Design review: a 91-residue minibinder against an IPExxxVDY family protein

The target is an IPExxxVDY family protein from Sphingobacteriaceae. The site poses a mixed problem. Its chain start offers a greasy stretch (F5, L6, L8, L10), and an exposed strand offers backbone for pairing beside I48, F50 and V51. Charged residues such as E47, K60 and E134 sit close by. A binder must cover the grease, pair with the strand and answer the charges at once. Every structure and every binding outcome below was computed from modeled complexes; none was measured.

Target sequence: MNKKFLKLELDFDFILLSITSQLRDYRLCHYINKALDFNFEKVDDHEITFVGQSPKFYSKYLYYIEEVTPFYYLISNKGSDGYLIPELKGSDYFVIIKDFIDDEDLQYFIQTARNIPDIQAIVELDPTKLKSKENLIF

Starting binder sequence: SSLLIQEKEDEEYGKYIRIAVVVKKSKKVIEPSEGYIIGIPISFSKEEMIKEANEFFDKLAKENPDVSKEEVKEAKEQVEEYIKKIKKSEQ

A model of the two together, with the target as the first chain:
Amino acid sequence: MNKKFLKLELDFDFILLSITSQLRDYRLCHYINKALDFNFEKVDDHEITFVGQSPKFYSKYLYYIEEVTPFYYLISNKGSDGYLIPELKGSDYFVIIKDFIDDEDLQYFIQTARNIPDIQAIVELDPTKLKSKENLIF
Amino acid sequence: SSLLIQEKEDEEYGKYIRIAVVVKKSKKVIEPSEGYIIGIPISFSKEEMIKEANEFFDKLAKENPDVSKEEVKEAKEQVEEYIKKIKKSEQ
Repeated sequence: MNKKFLKLELDFDFILLSITSQLRDYRLCHYINKALDFNFEKVDDHEITFVGQSPKFYSKYLYYIEEVTPFYYLISNKGSDGYLIPELKGSDYFVIIKDFIDDEDLQYFIQTARNIPDIQAIVELDPTKLKSKENLIF
Repeated sequence: SSLLIQEKEDEEYGKYIRIAVVVKKSKKVIEPSEGYIIGIPISFSKEEMIKEANEFFDKLAKENPDVSKEEVKEAKEQVEEYIKKIKKSEQ
């Protein structure tokens, strides 16, 4: 019998930024779009299922230009039923950047967003150090 | 496509397995991948855990026609083997 068991490790090779802001998701995205000339748009919520409980939903936005930019996601840490990353209750939103981004573009994003008055903080985190890091799989 | 299976513990939910899957889209539309996550209590019987896992993969397959029937079958078998291993150690 030549049955192969494929164990695949999930890749956490993305940039994770934490945002502290009192803004609602659509207002936050509006100000980020204006400051960066981005076009973050609402996409389907991120859904997490725990059997025996109601599904949990977190709002999610996406911006990219094919062949030009990495994929920028903005996701709420607070959802329909609690926190996406419960160990980071001080984070209101996350920005997840998938695909390569050079340091100059990353620093420009961070510095420009940091200057938005209603963003209290934006900091880079190491996703591999989070206990709930798998909740960031989308 | 990639698959992760982990044992986890939560204060209120108890001990569970978490299954997380990232599906790489072969035919690009808007997003390059989609993620699927389920938690299944270890307090369930072996049969109940396997049933929940199979239903999770059936939903994933229905939503992702580009994922082959063979890939779905292999994922189900991997998860079933993992569940059997966990339940053996408890007996």

In the starting model, the binder's first strand lay near the target's L8, L10 and E134, and its third strand paired with T49 and V51. Each candidate below changed the running best, which at first was this starting design.

1. In silico, the substitutions S2→R, L4→F and P32→K together should lower affinity for the target, so the running best stayed as it was. In it, the first-strand residues S2 and L4 rested against the target's L8 and L10, and the loop residue P32 covered the target's F71. The model gave no dependable placement for the replacements. Perhaps the charges of R2 and K32 suited those greasy neighbors poorly, but the three effects cannot be separated.

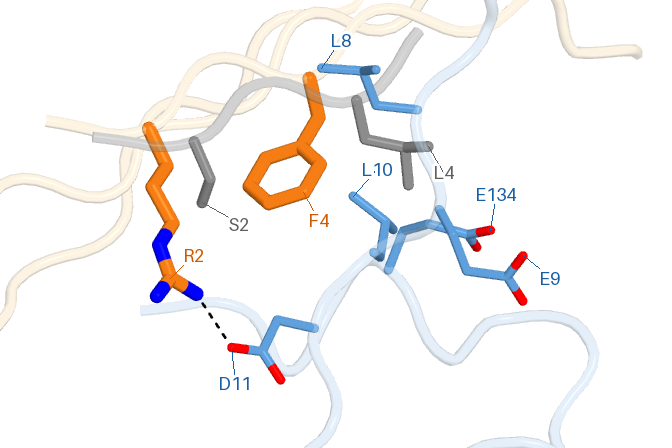
Close-up of L4→F and S2→R near the target's L8, L10 and E134, with the old side chains gray, the new ones orange and the target's residues blue. The close-ups each come from a single predicted structure, whose polar contacts are dashed; the discussion ignores those that don't recur across predictions.

2. Our calculations indicated that I30→H, E34→S and E52→K, taken together, were neutral toward complex formation with the target; the candidate was not carried forward. The backbone of loop residue I30 had hydrogen-bonded to the target's Y64. H30 instead hydrogen-bonded to the target's D99, a plausible partner for a polar ring. S34 still only grazed F138, and K52, on the first helix, still lay against V51. Binder I37 lost its contact with N135, while L4 gained one with L8.

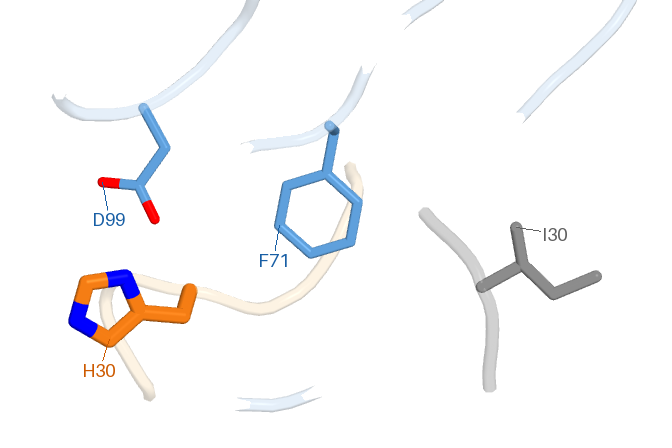
Close-up of I30→H with the old binder laid onto the new pose, showing the target's F71 and D99.

3. For the variant with Y16→K and P32→M, the predicted strength of binding shrank, and the running best was kept. Y16, on the second strand, had rested against the target's F50, and P32 against F71. Neither new side chain could be placed reliably. Lysine gives up tyrosine's aromatic ring, which may have cost contact with F50. Methionine is itself greasy, so polarity does not explain any loss at position 32.

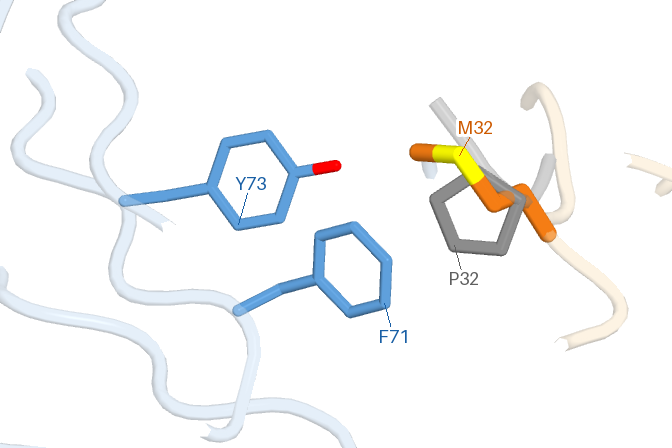
Close-up of P32→M, showing the target's F71 and Y73.

4. Per the model, binding after V29→Q and I40→W, relative to the running best, moved downward, so neither substitution was retained. Both original residues were marginal: V29, in a loop, brushed the target's Y64, and I40, on the third strand, brushed V51. The prediction settled on no trustworthy pose. Tryptophan's bulk may have been hard to fit beside the paired strand, but the contacts do not settle which substitution mattered.

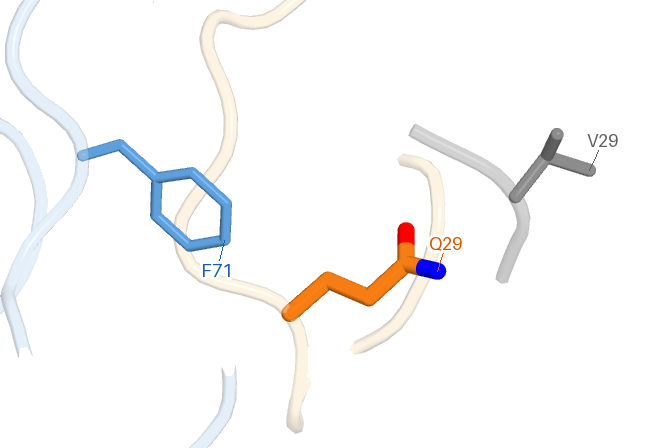
Close-up of V29→Q, the variant laid onto the earlier design's pose, showing the target's F71.

5. The log entry for S1→F, E31→V and G39→T reads: binder likely looser than the running best, which therefore stood. S1 had grazed the target's L8, and loop residue E31 had lain near V43, K60, L62 and Y73. G39 had paired through its backbone with T49 and V51. The new contacts could not be read with confidence. Valine removes a negative charge near K60, a possible cost, though the other two substitutions may have contributed.

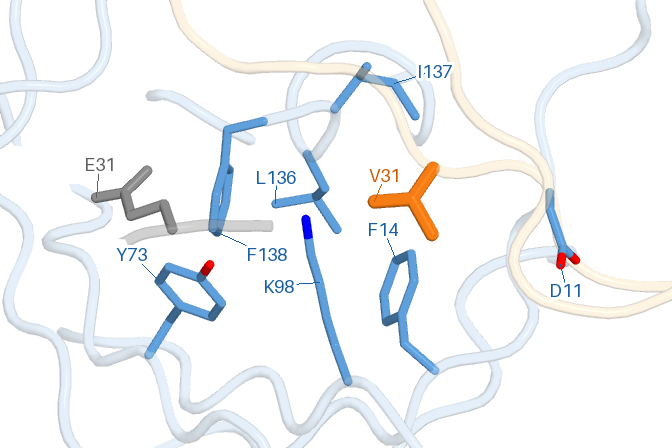
Close-up of E31→V, the variant laid onto the earlier design's pose, showing the target's Y73, I137 and F138 among the residues nearby.

6. The variant with V22→I and E34→Q was built from the running best. Toward the target, it was predicted to be the stronger binder, and it became the new running best. V22, on the second strand, had touched the target's I137; the larger I22 reached both I137 and L10. That added greasy contact is a likely contributor. Q34 still only skimmed F138, while E31 gained a hydrogen bond to Y73. The two substitutions were not tested apart.

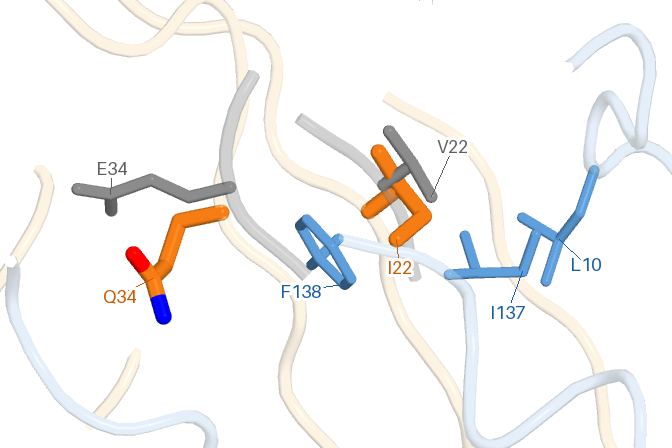
Close-up of V22→I and E34→Q, showing the target's L10, I137 and F138.

7. In silico, I5→Q with I40→V should sharply lower affinity for the target, and the pair was dropped. I5, on the first strand, had no steady contact with the target, and I40 only skimmed V51. The model did not commit to a pose. Lost contacts therefore explain little here. Glutamine may have disturbed the binder's own greasy packing, but that is a guess.

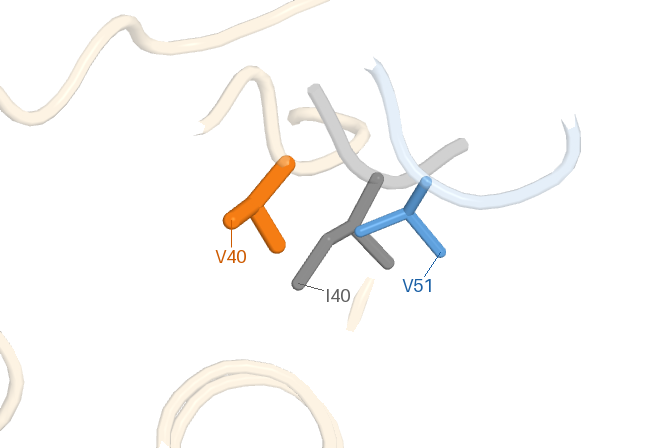
Close-up of I40→V, showing the target's V51.

8. Our calculations indicated that L4→Q and G35→K strongly disfavored complex formation with the target, leaving the running best in place. L4 had rested against the target's L8 and L10, while G35, on the third strand, came only lightly near I137 and F138. Neither replacement had a reliable position. Both put a polar or charged side chain beside greasy residues, a plausible shared cause.

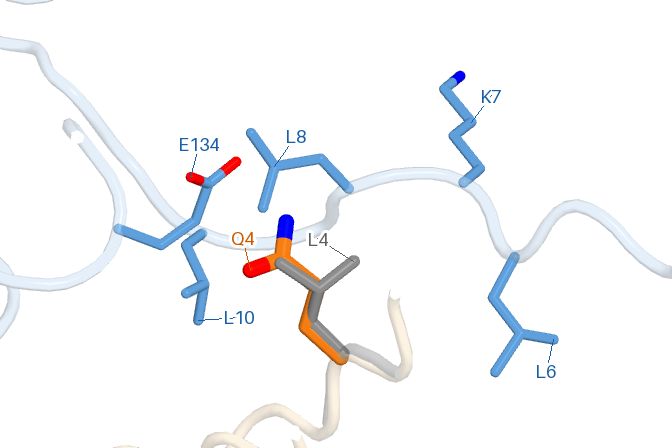
Close-up of L4→Q, the variant laid onto the earlier design's pose, showing the target's L6, L8, L10 and E134.

9. For the variant with L3→V and Y16→V, the predicted strength of binding shrank, and it was set aside. V3 skimmed the target's L8, where L3 had made no steady contact, and V16 still touched F50. The whole pose shifted, however. D10 and R18 moved against F50, E31 met F71, and Y13 lost its hydrogen bond to the backbone of V51. That lost bond may have mattered, but it cannot be assigned to either substitution.

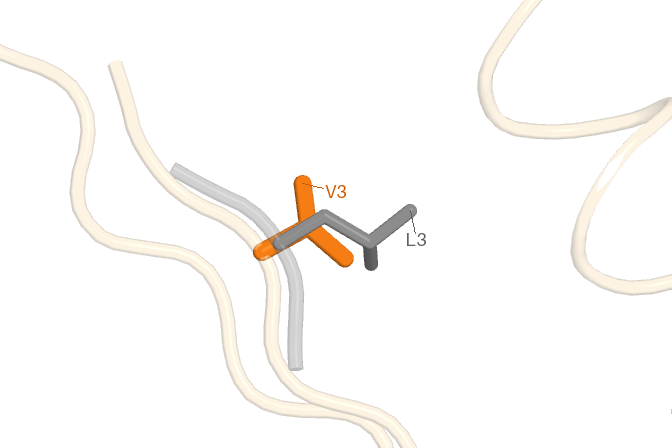
Close-up of L3→V with the old binder laid onto the new pose; no target residue is close enough to be drawn.

10. Per the model, binding after Y13→K and K85→L, relative to the running best, moved neither up nor down, and the running best remained. Y13, in a loop, had covered the target's F50, V51 and Q53 and hydrogen-bonded to the backbone of V51. K13 kept only F50 and sat near the like-charged K56. P41 gained contact with F50, which may have offset some of the loss. Position 85 had no steady target contact either way.

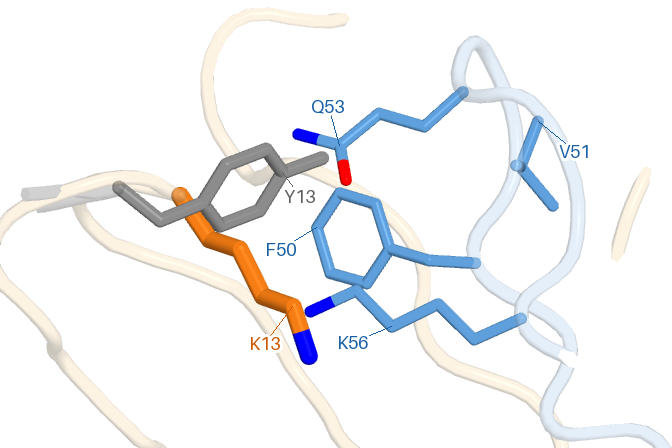
Close-up of Y13→K, showing the target's F50, V51, Q53 and K56.

11. The log entry for E7→A and P32→I reads: binder likely much looser than the running best, so the change was not kept. E7, on the first strand, had no steady target contact; P32 had covered the target's F71. The new arrangement was too uncertain to interpret. Isoleucine is greasy too, so losing proline's rigid shape may matter more than polarity, though E7→A could share the blame.

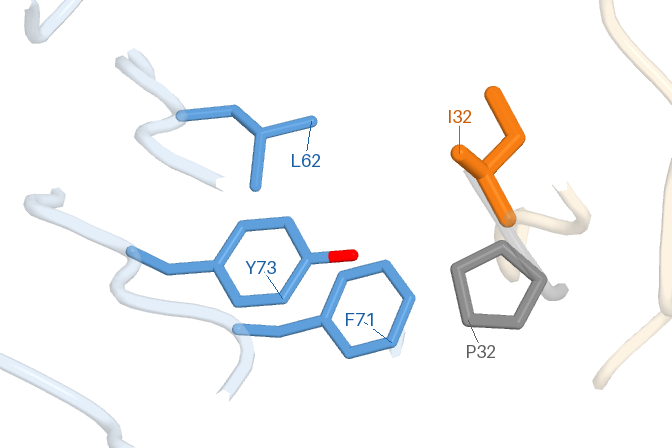
Close-up of P32→I, showing the target's L62, F71 and Y73.

12. The variant with S2→N and I22→P was built from the running best. Toward the target, it was predicted to be much the weaker binder, and it went no further. S2 had only skimmed the target's L10, whereas I22 rested against L10 and I137. No pose could be trusted. Proline cannot donate a backbone hydrogen bond and often disrupts strands, so it is the likelier culprit, though not an isolated one.

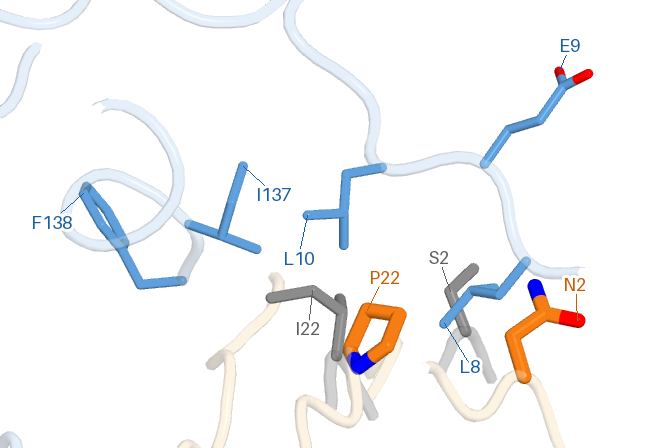
Close-up of S2→N and I22→P, showing the target's L8, L10, I137 and F138.

13. In silico, Q6→F together with I37→R should lower affinity for the target, and the running best was retained. F6 still lay against the target's E134. R37, on the third strand, kept I48 and N135 and gained hydrogen bonds to the backbone of E47, E134 and I137, but the backbone pairing with T49 disappeared. I38 also left T49. Weakened strand pairing may have outweighed the new bonds.

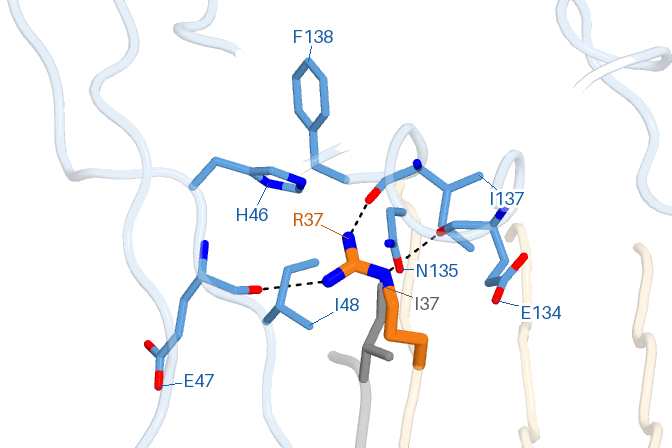
Close-up of I37→R, showing the target's E47, I48, E134, N135 and I137.

14. Our calculations indicated that E52→L and S89→H disfavored complex formation with the target, so neither was adopted. E52 had rested against the target's V51, and S89, on the second helix, had no steady contact. The replacements had no dependable placement. Leucine beside valine looks reasonable on paper, and the contacts do not explain the result.

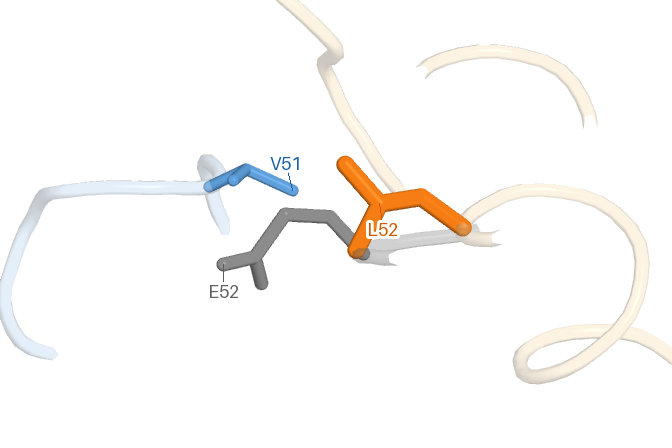
Close-up of E52→L, showing the target's V51.

15. For the variant with S1→N, G39→Y and E63→K, the predicted strength of binding grew, and it became the new running best. N1 touched the target's F5 and paired through its backbone with L6. Y39 kept the backbone pairing with T49 and V51 while adding contact with I48 and F50 and a hydrogen bond to N135. K63, on the first helix, formed a salt bridge with E47. Tyrosine's aromatic, polar side chain plausibly suits this mixed patch, but credit cannot be divided among the three.

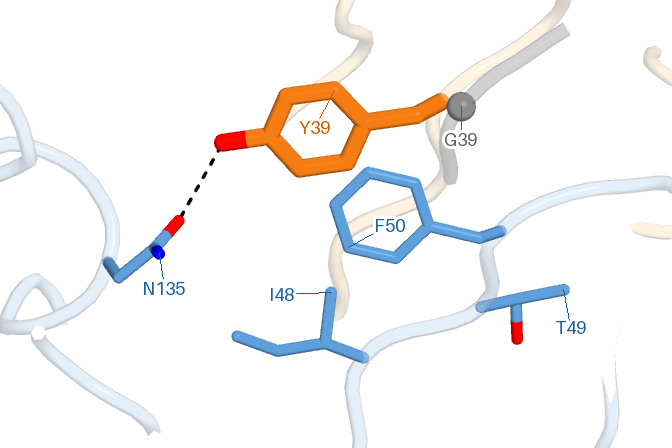
Close-up of G39→Y, showing the target's I48, T49, F50 and N135.

16. Per the model, binding after A20→I and V23→A, relative to the running best, moved sharply upward, and both substitutions were carried forward. A20, on the second strand, had only brushed the target's L8; I20 rested against L8, I137 and E134. The larger greasy side chain probably helped, since position 23 had no steady target contact before or after. K25 also gained a salt bridge with D44, while K8 lost one with E134.

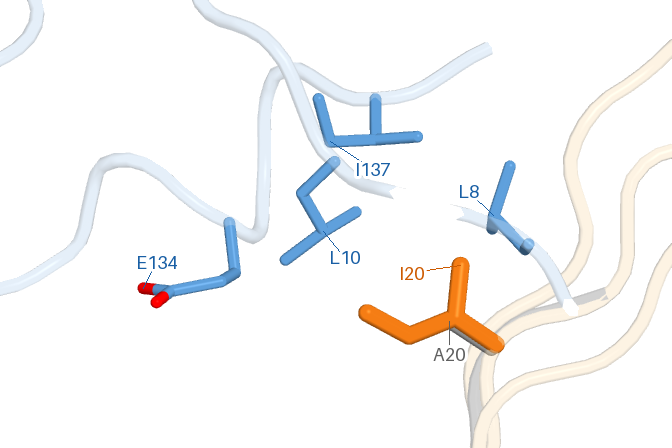
Close-up of A20→I, showing the target's L8, L10, E134 and I137.

17. The log entry for R18→L and P32→I reads: binder likely much looser than the running best, which stood unchanged. R18, on the second strand, had formed a salt bridge with the target's E134; L18 still touched E134 but could not pair with its charge. I32 lost F71. K8 recovered a salt bridge with E134, yet Y13 lost both F50 and its bond to the backbone of V51. Losing the arginine's charge is a plausible cause, shared with the change at 32.

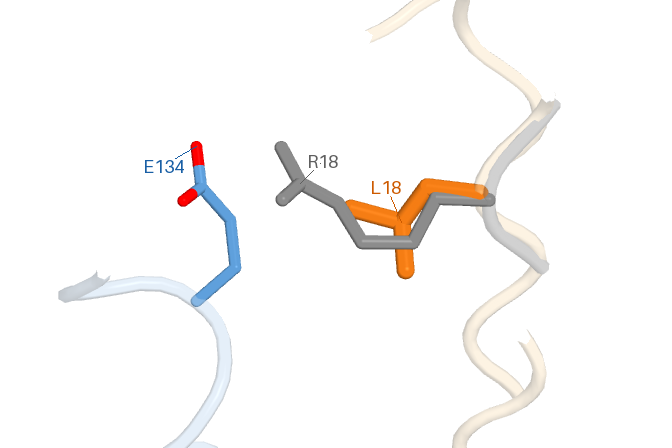
Close-up of R18→L, showing the target's E134.

The overall best was the candidate from paragraph 16, predicted to bind far better than the starting design. It carries S1→N, A20→I, V22→I, V23→A, E34→Q, G39→Y and E63→K.

Final binder sequence: NSLLIQEKEDEEYGKYIRIIVIAKKSKKVIEPSQGYIIYIPISFSKEEMIKEANEFFDKLAKKNPDVSKEEVKEAKEQVEEYIKKIKKSEQ

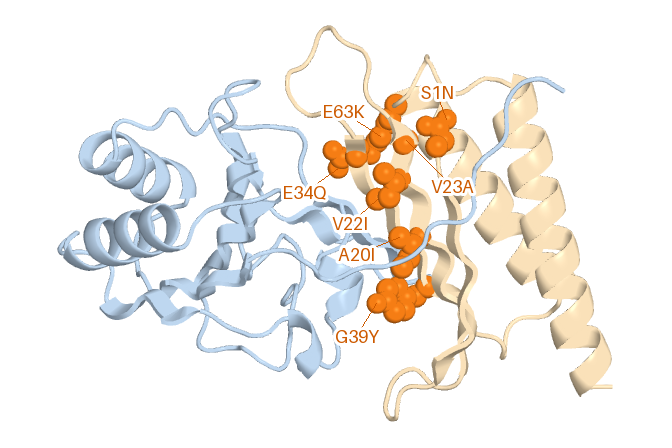
The whole final complex, with the target pale blue, the binder pale orange and the side chains that differ from the start shown as orange spheres.

What this target wants from a binder, as far as the predictions go, is greasy coverage, strand pairing and well-placed charge together. Substitutions always came in groups, so these lessons are leanings.

Against the target's F5, L6, L8, L10 and I137, the predictions favor leucine at 4 and isoleucine at 20 and 22. Phenylalanine or glutamine at 4 and proline at 22 appeared only in weaker candidates. At the chain start, asparagine at 1 fared better than phenylalanine, while arginine and asparagine at 2 both sat in losing groups.

Along the paired strand, the predictions favor isoleucine at 37, 38 and 40, and tyrosine at 39, where threonine came with a loss. Arginine at 37, and tryptophan or valine at 40, are best avoided.

For charge, the final model matches R18 with E134, K25 with D44, E31 with K60 and K63 with E47. The groups that removed R18 or E31 were predicted to be weaker.

Proline at 32, against F71, deserves to stay: lysine, methionine and isoleucine all appeared in losing groups, though never alone. Tyrosine at 16 has similar support. Positions 13 and 52 look more forgiving, since lysine at either came with no predicted change, but leucine at 52 belonged to a weaker candidate.